Biochemist: The target is a DUF3658 domain-containing protein from Azorhizobium, possibly just one domain of it: MIGMEMDDLILASCHDRWQKVAMVIVKVMEKTGELGERGAEAAIATRIEALADAGRLAAAGDLKDWRHSEIRLAR

The starting design is a 94-residue minibinder: NAAILALIDSIQLFIEAMLPDAEDKESQKVILRSMEELIDIIDREIKKADPKDAKFLKKLKRAMKKLKGIARSIFEYANRRRRRREREEEEEEQ

The predicted pose of the binder on its target:
Amino acid sequence: MIGMEMDDLILASCHDRWQKVAMVIVKVMEKTGELGERGAEAAIATRIEALADAGRLAAAGDLKDWRHSEIRLAR
Amino acid sequence: NAAILALIDSIQLFIEAMLPDAEDKESQKVILRSMEELIDIIDREIKKADPKDAKFLKKLKRAMKKLKGIARSIFEYANRRRRRREREEEEEEQ
Repeated sequence: MIGMEMDDLILASCHDRWQKVAMVIVKVMEKTGELGERGAEAAIATRIEALADAGRLAAAGDLKDWRHSEIRLAR
Repeated sequence: NAAILALIDSIQLFIEAMLPDAEDKESQKVILRSMEELIDIIDREIKKADPKDAKFLKKLKRAMKKLKGIARSIFEYANRRRRRREREEEEEEQ
């Protein structure tokens, strides 16, 4: 439930321009009401990596080190 | 205390997010709204906490309010830079 709905929220929070992964995660957490909840950032980062692996997002930097990475919508 | 650690994680996330996207108006709004929401969450945690945790949470709330003020200053500076560029472009066209 959360995983598939989470992917849609992530994609809705991205643009075709580059953005820091941290900013995308803030956007998602505001939408889900998970600000201040333990583990929420890491769970979202895991789904971001999965979406990039699936070709839905393009990544700049290593998404295993998401704090130093950027993403955008894939073409 | 797990709840306190989660609040600190969110604060770190705000710091990491706000500087690179300081000129983006949508991002500015999201950051400021999210800071306000976290302050409200801290207030609710204060009401539930024992005295030692409540004392720390009050300090954390003050730090969040200061951070929000810093974020506003950063965003105001970024907005002034953009407006100055626009004025200079208009003057060059005359």

How does it sit?

Structural biologist: Every structure and outcome here is computed, not measured. The binder uses its first two helices and the loop between them. Its Leu13, Phe14 and Ala17 cover a hydrophobic patch around target Ala22, Met23 and Val26, while its second helix lies along Met23 and Leu35. Salt bridges join binder Glu16, Asp24, Glu26 and Arg33 to target Arg67, Arg17, Lys27 and Glu30, respectively.

Biochemist: What do A6Y and D21M together do to the binder's affinity?

Structural biologist: They lower predicted affinity sharply, and the mutant cannot be placed reliably. Originally, first-helix Ala6 rests against target Glu37 and Arg38, and loop residue Asp21 against target Met23. Tyrosine may be too bulky there, but either substitution could be responsible.

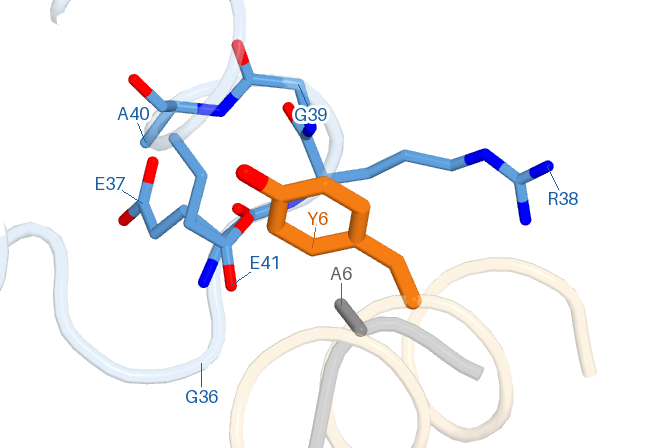
A6Y laid onto the earlier pose near target Glu37 and Arg38, with the old side chain gray, the new one orange and target residues blue. In every panel, a dashed line is a polar contact in that particular model; the description keeps to bonds found in a majority of the models.

Biochemist: Does A17W with P20I hurt or help binding?

Structural biologist: It hurts predicted binding badly, leaving no trustworthy pose. Binder Ala17 normally nestles against target Ala22 and Met23, and Pro20 against target Lys20. Tryptophan could crowd that spot, or losing proline could loosen the loop.

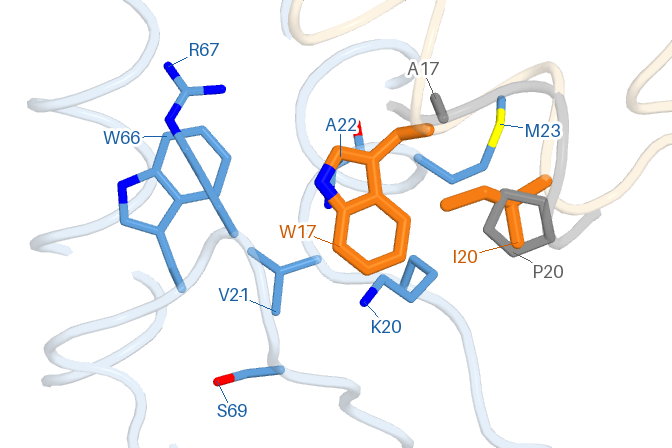
A17W and P20I laid onto the earlier pose near target Lys20, Ala22 and Met23.

Biochemist: How would A6G change engagement with the target?

Structural biologist: It strengthens modelled engagement, and this becomes the working design. Where alanine pressed against target Glu37 and Arg38, glycine only grazes that loop. Binder Leu5 now reaches Arg38, and binder Asp9 forms a salt bridge with it. Removing the methyl group may let the helix settle better.

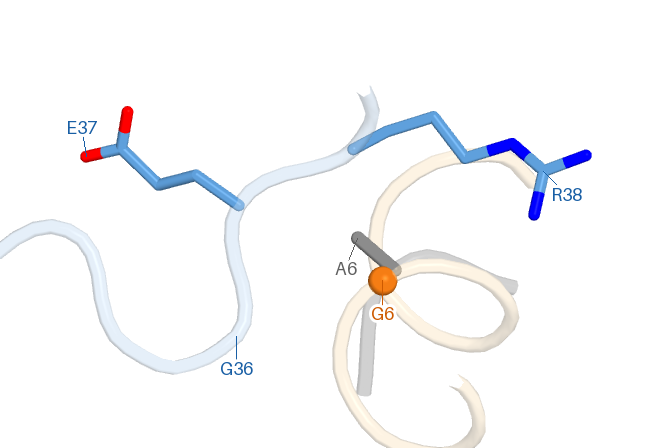
A6G beside target Gly36, Glu37 and Arg38.

Biochemist: Should E16D and D24F go into the affinity-maturation round?

Structural biologist: Yes, the pair improves predicted binding, and both join the working design. The shorter Asp16 keeps the salt bridge to target Arg67, though it loses glutamate's packing there. In the binder's loop, Phe24 trades a salt bridge with target Arg17 for packing against it, and Asp21 settles against target Met23. Aromatic rings often suit arginine's flat face, but neither substitution can claim the gain alone.

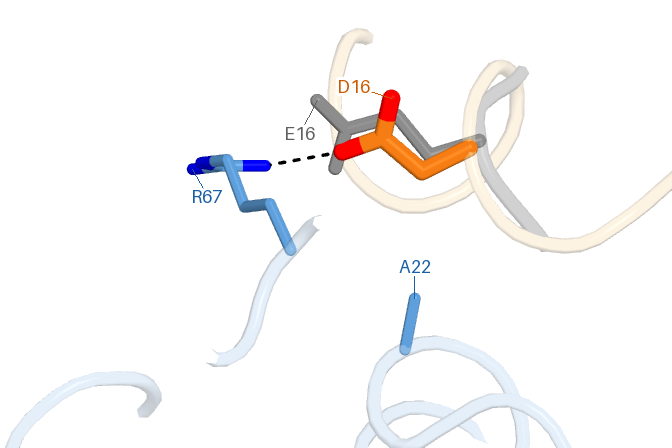
E16D with target Ala22 and Arg67.

Biochemist: Would L5E with S27D hurt the binder's grip?

Structural biologist: Yes, the predicted grip weakens. Glu5 keeps leucine's contact with target Arg38 and adds a salt bridge. In the second helix, Ser27 touched target Met23; Asp27 also bonds to target Gln19 and Lys27. However, binder Glu26 loses Lys27, and binder Asp21 loses target Arg17 and Met23. The new pairings seem to displace existing ones.

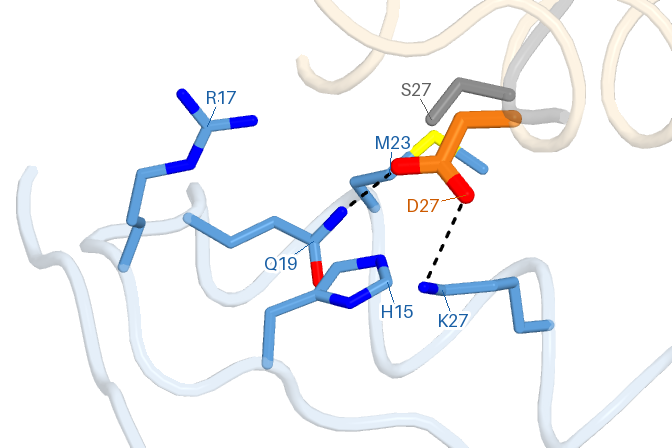
S27D among target Gln19, Met23 and Lys27.

Biochemist: What does E88I do to affinity?

Structural biologist: Nothing meaningful in the prediction, so the working design stands. This position is in the binder's third helix, where neither side chain makes lasting contact with the target.

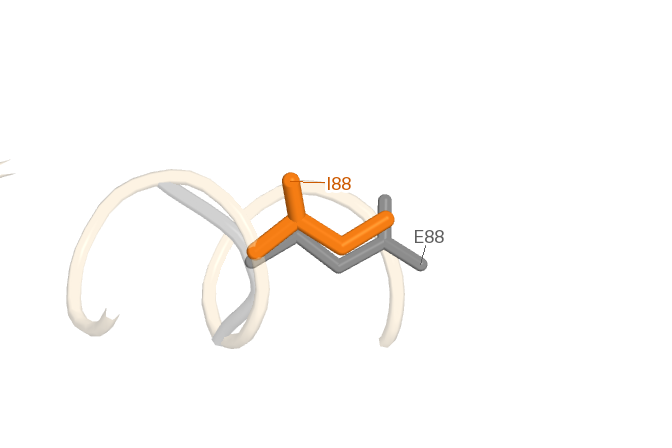
E88I, with no target residue close enough to draw.

Biochemist: Say whether S10T hurts or helps.

Structural biologist: Neither, by the prediction, and it is not kept. Threonine preserves serine's hydrogen bond from the first helix to the backbone of target Gly36. It also reaches target Leu35, with no evident benefit.

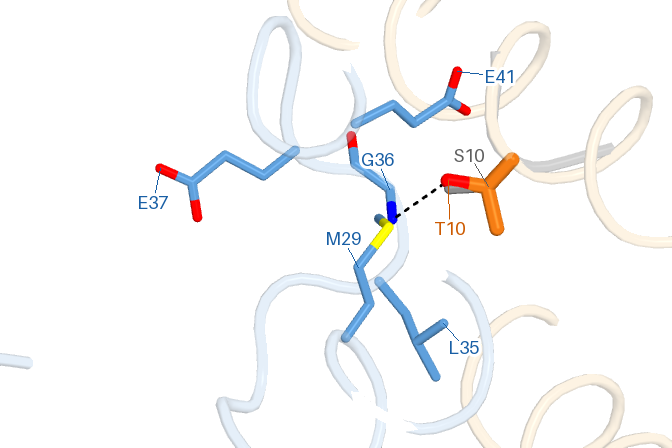
S10T beside target Leu35 and Gly36.

Biochemist: How would L5I with P20A change engagement?

Structural biologist: It weakens predicted engagement. Ile5 still meets target Arg38 and Ala20 still meets target Lys20, but binder Ala17 loses target Ala22. A looser loop without proline, or a β-branched residue in the helix, might shift the fit.

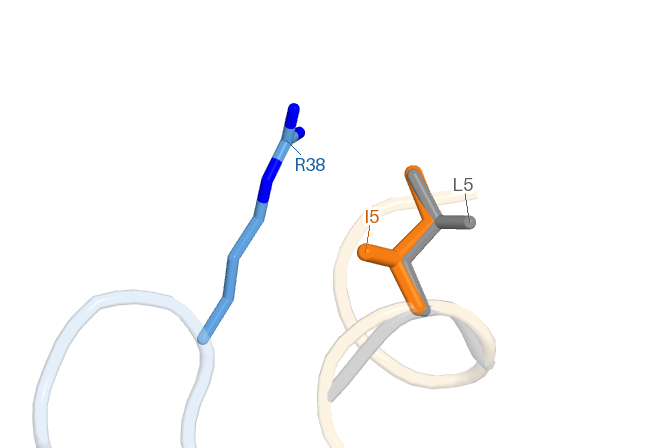
L5I beside target Arg38.

Biochemist: Should S10T with R72K go forward?

Structural biologist: It is optional, as predicted binding is about the same, and the working design stays. Thr10 again holds target Gly36 and touches Leu35. Position 72, in the binder's third helix, has no persistent target contact with either basic residue.

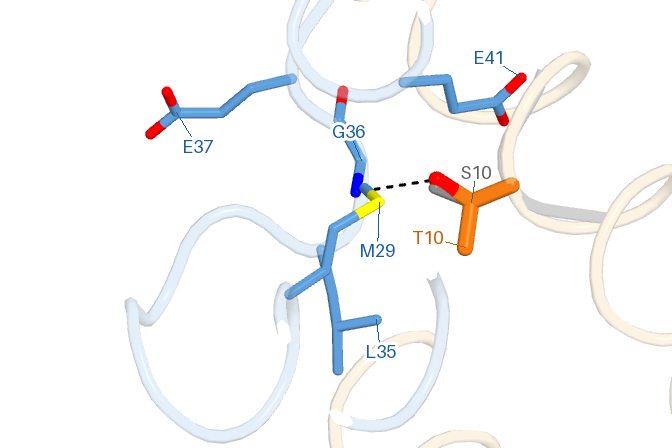
S10T near target Leu35 and Gly36.

Biochemist: Would S10T with S34A hurt the grip?

Structural biologist: No, it is expected to hold steady, and neither is adopted. Thr10 behaves as before, Ala34 lies against target Leu35 as serine did, and binder Ile31 picks up target Val26. The hydroxyl at 34 appears dispensable.

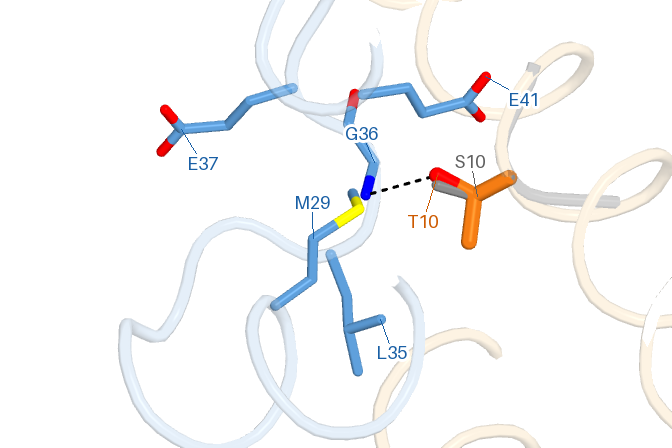
S10T with target Leu35, Gly36 and Glu37.

Biochemist: What does S27D with S34A do to affinity?

Structural biologist: It lowers computed affinity. Ala34 keeps target Leu35 and adds Glu30. Asp27 gains hydrogen bonds to target His15 and Gln19 and a salt bridge to Lys27, but binder Asp21 and Glu26 lose the same partners as before. Since S34A was tolerated alongside S10T, suspicion falls on the aspartate.

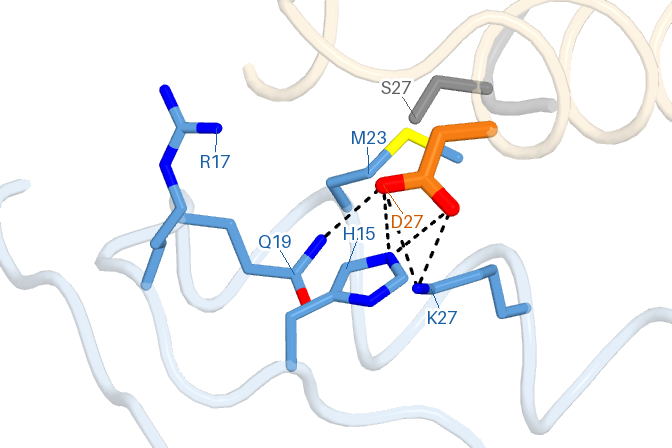
S27D among target His15, Gln19 and Lys27.

Biochemist: Does S27D with V30T hurt or help?

Structural biologist: It hurts considerably in the prediction. Asp27 again takes target Lys27 from binder Glu26, and Asp21 again loses its contacts. Thr30 touches target Met23 and Lys27 as valine did, but a hydroxyl against those greasy chains may deepen the loss.

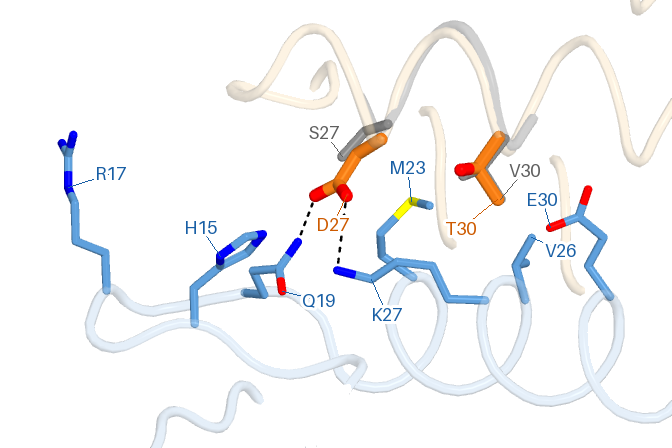
S27D and V30T near target Gln19, Met23 and Lys27.

Biochemist: How would A2P with A3I change engagement?

Structural biologist: Modelled engagement is essentially unchanged, so neither is kept. At the tip of the first helix, positions 2 and 3 only brush target Arg38 and Gly36, respectively, before and after.

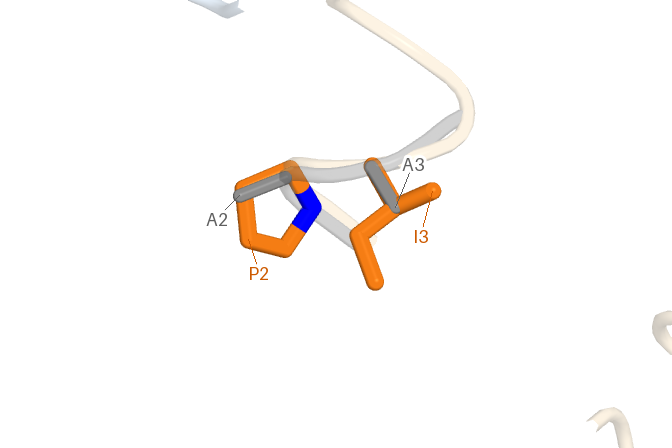
A2P and A3I, with no target residue close enough to draw.

Biochemist: Should I31L with E91A go into the maturation round?

Structural biologist: There is no need, as predicted binding hardly moves. Leu31, in the second helix, retains isoleucine's contact with target Met23 and adds Val26. Binder position 91 has no stable target contact either way.

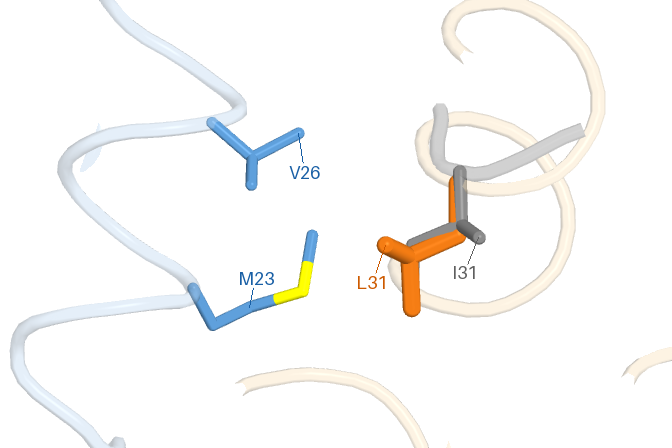
I31L beside target Met23 and Val26.

Biochemist: Would L5E with G6A hurt the grip?

Structural biologist: Yes, predicted binding weakens. The restored Ala6 presses against target Glu37 and Arg38, while Glu5 only skims Arg38, where leucine sat firmly. That fits the idea that a side chain at 6 holds the helix away.

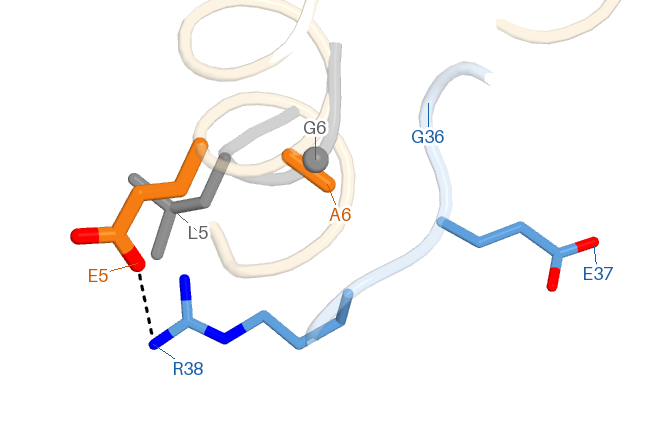
G6A and L5E beside target Gly36, Glu37 and Arg38.

Biochemist: What does A2P with L5E do to affinity?

Structural biologist: Predicted affinity holds steady, and the working design stays. Pro2 grazes target Arg38 as alanine did. With Gly6 in place, Glu5 lies against Arg38 and adds a salt bridge, for no net gain. This suggests that S27D and G6A drove the earlier losses involving L5E.

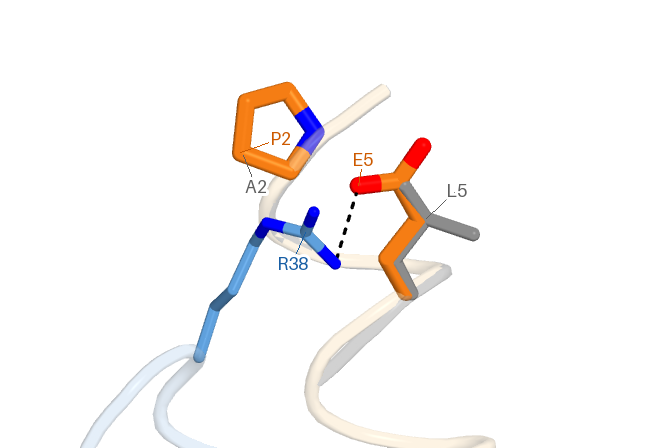
L5E and A2P with target Arg38.

Biochemist: Say whether I31L alone hurts or helps.

Structural biologist: Neither, in the prediction, so Ile31 remains. Leucine again touches target Val26 as well as Met23, and the two hydrophobic shapes appear to serve equally.

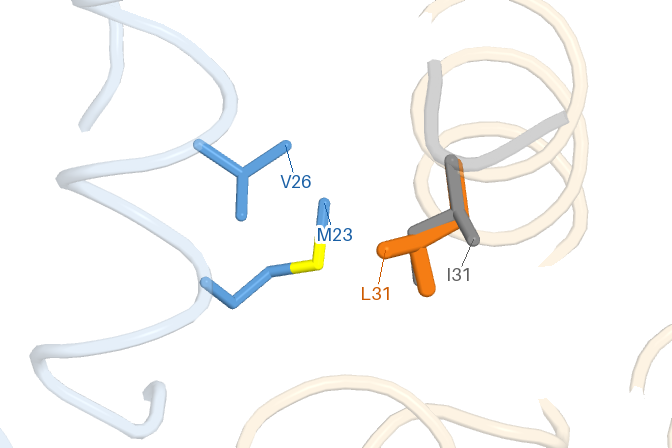
I31L with target Met23 and Val26.

Biochemist: How would L13I with V30F change engagement?

Structural biologist: It weakens predicted engagement greatly. Leu13 fits among target Ala22, Ile25, Val26, Glu41 and Trp66; isoleucine misses Ile25. Phe30 extends valine's contacts to target Val26 and Glu30, but binder Ser27 loses Met23, Ser34 loses Leu35, and Glu26 switches from Lys27 to Arg17. The ring may pry the second helix away, though the poorer reach of Ile13 could matter too.

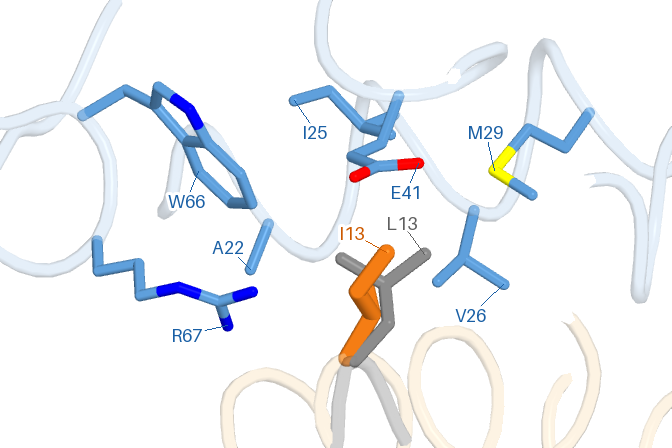
L13I among target Ala22, Ile25, Val26, Glu41 and Trp66.

Biochemist: Should G6S go forward?

Structural biologist: No, it undermines predicted binding. Serine makes fuller contact than glycine with target Gly36, Glu37 and Arg38, even hydrogen-bonding to the Arg38 backbone, yet binder Leu5 loses Arg38. Leaving room here seems worth more than that bond.

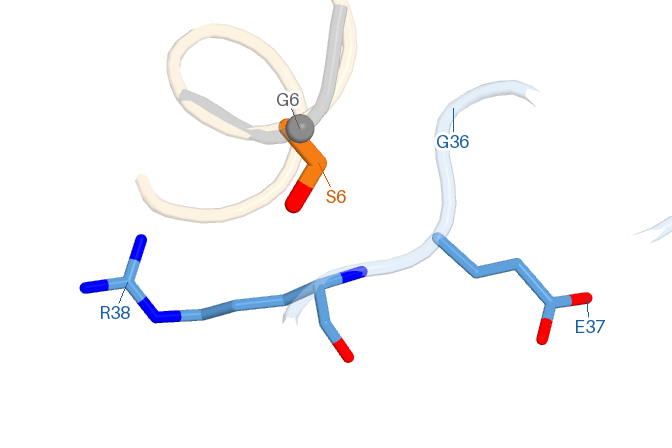
G6S beside target Gly36, Glu37 and Arg38.

Biochemist: Which design comes out best overall?

Structural biologist: The one carrying A6G, E16D and D24F. It has a confidently modelled interface and is predicted to bind far better than the start: NAAILGLIDSIQLFIDAMLPDAEFKESQKVILRSMEELIDIIDREIKKADPKDAKFLKKLKRAMKKLKGIARSIFEYANRRRRRREREEEEEEQ

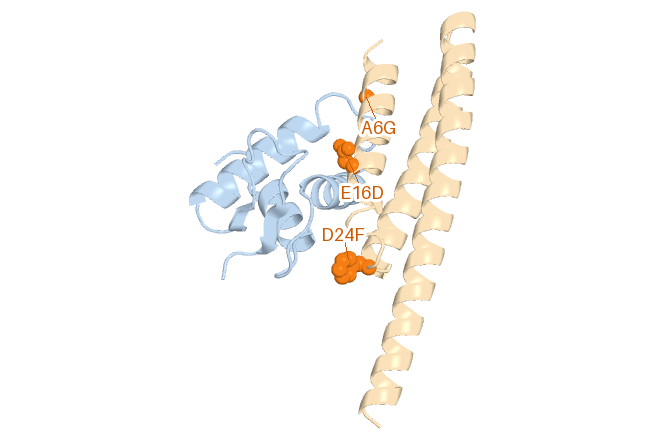
The final complex, with the target pale blue, the binder pale orange and side chains that differ from the start as orange spheres.

Biochemist: So what does this target want from a binder?

Structural biologist: The predictions favor a snug hydrophobic center. Binder Leu13, Phe14, Ala17, Val30 and Ile31 cover the patch around target Ala22, Met23 and Val26, while Leu38 and Ile41 help enclose target Leu35. Position 6 does best as glycine, leaving Leu5 against target Arg38. Serine or threonine at 10 supplies a hydrogen bond to target Gly36, and 31 accepts leucine.

Around the rim, they favor Asp16 facing target Arg67 together with Phe24 against target Arg17, a pair assessed only jointly. The best design also keeps salt bridges from binder Asp21, Glu26 and Arg33 to target Arg17, Lys27 and Glu30, respectively.

They argue against a side chain at 6, and against aspartate at 27, which seems to disrupt those rim pairings. Bulk at 17 or 30, a polar residue at 30, and replacing Leu13 or Pro20 also look risky, though each appeared only alongside another substitution. Changes at the binder's tip and in its third helix make little predicted difference, and an added contact offers little if it costs the neighbors theirs.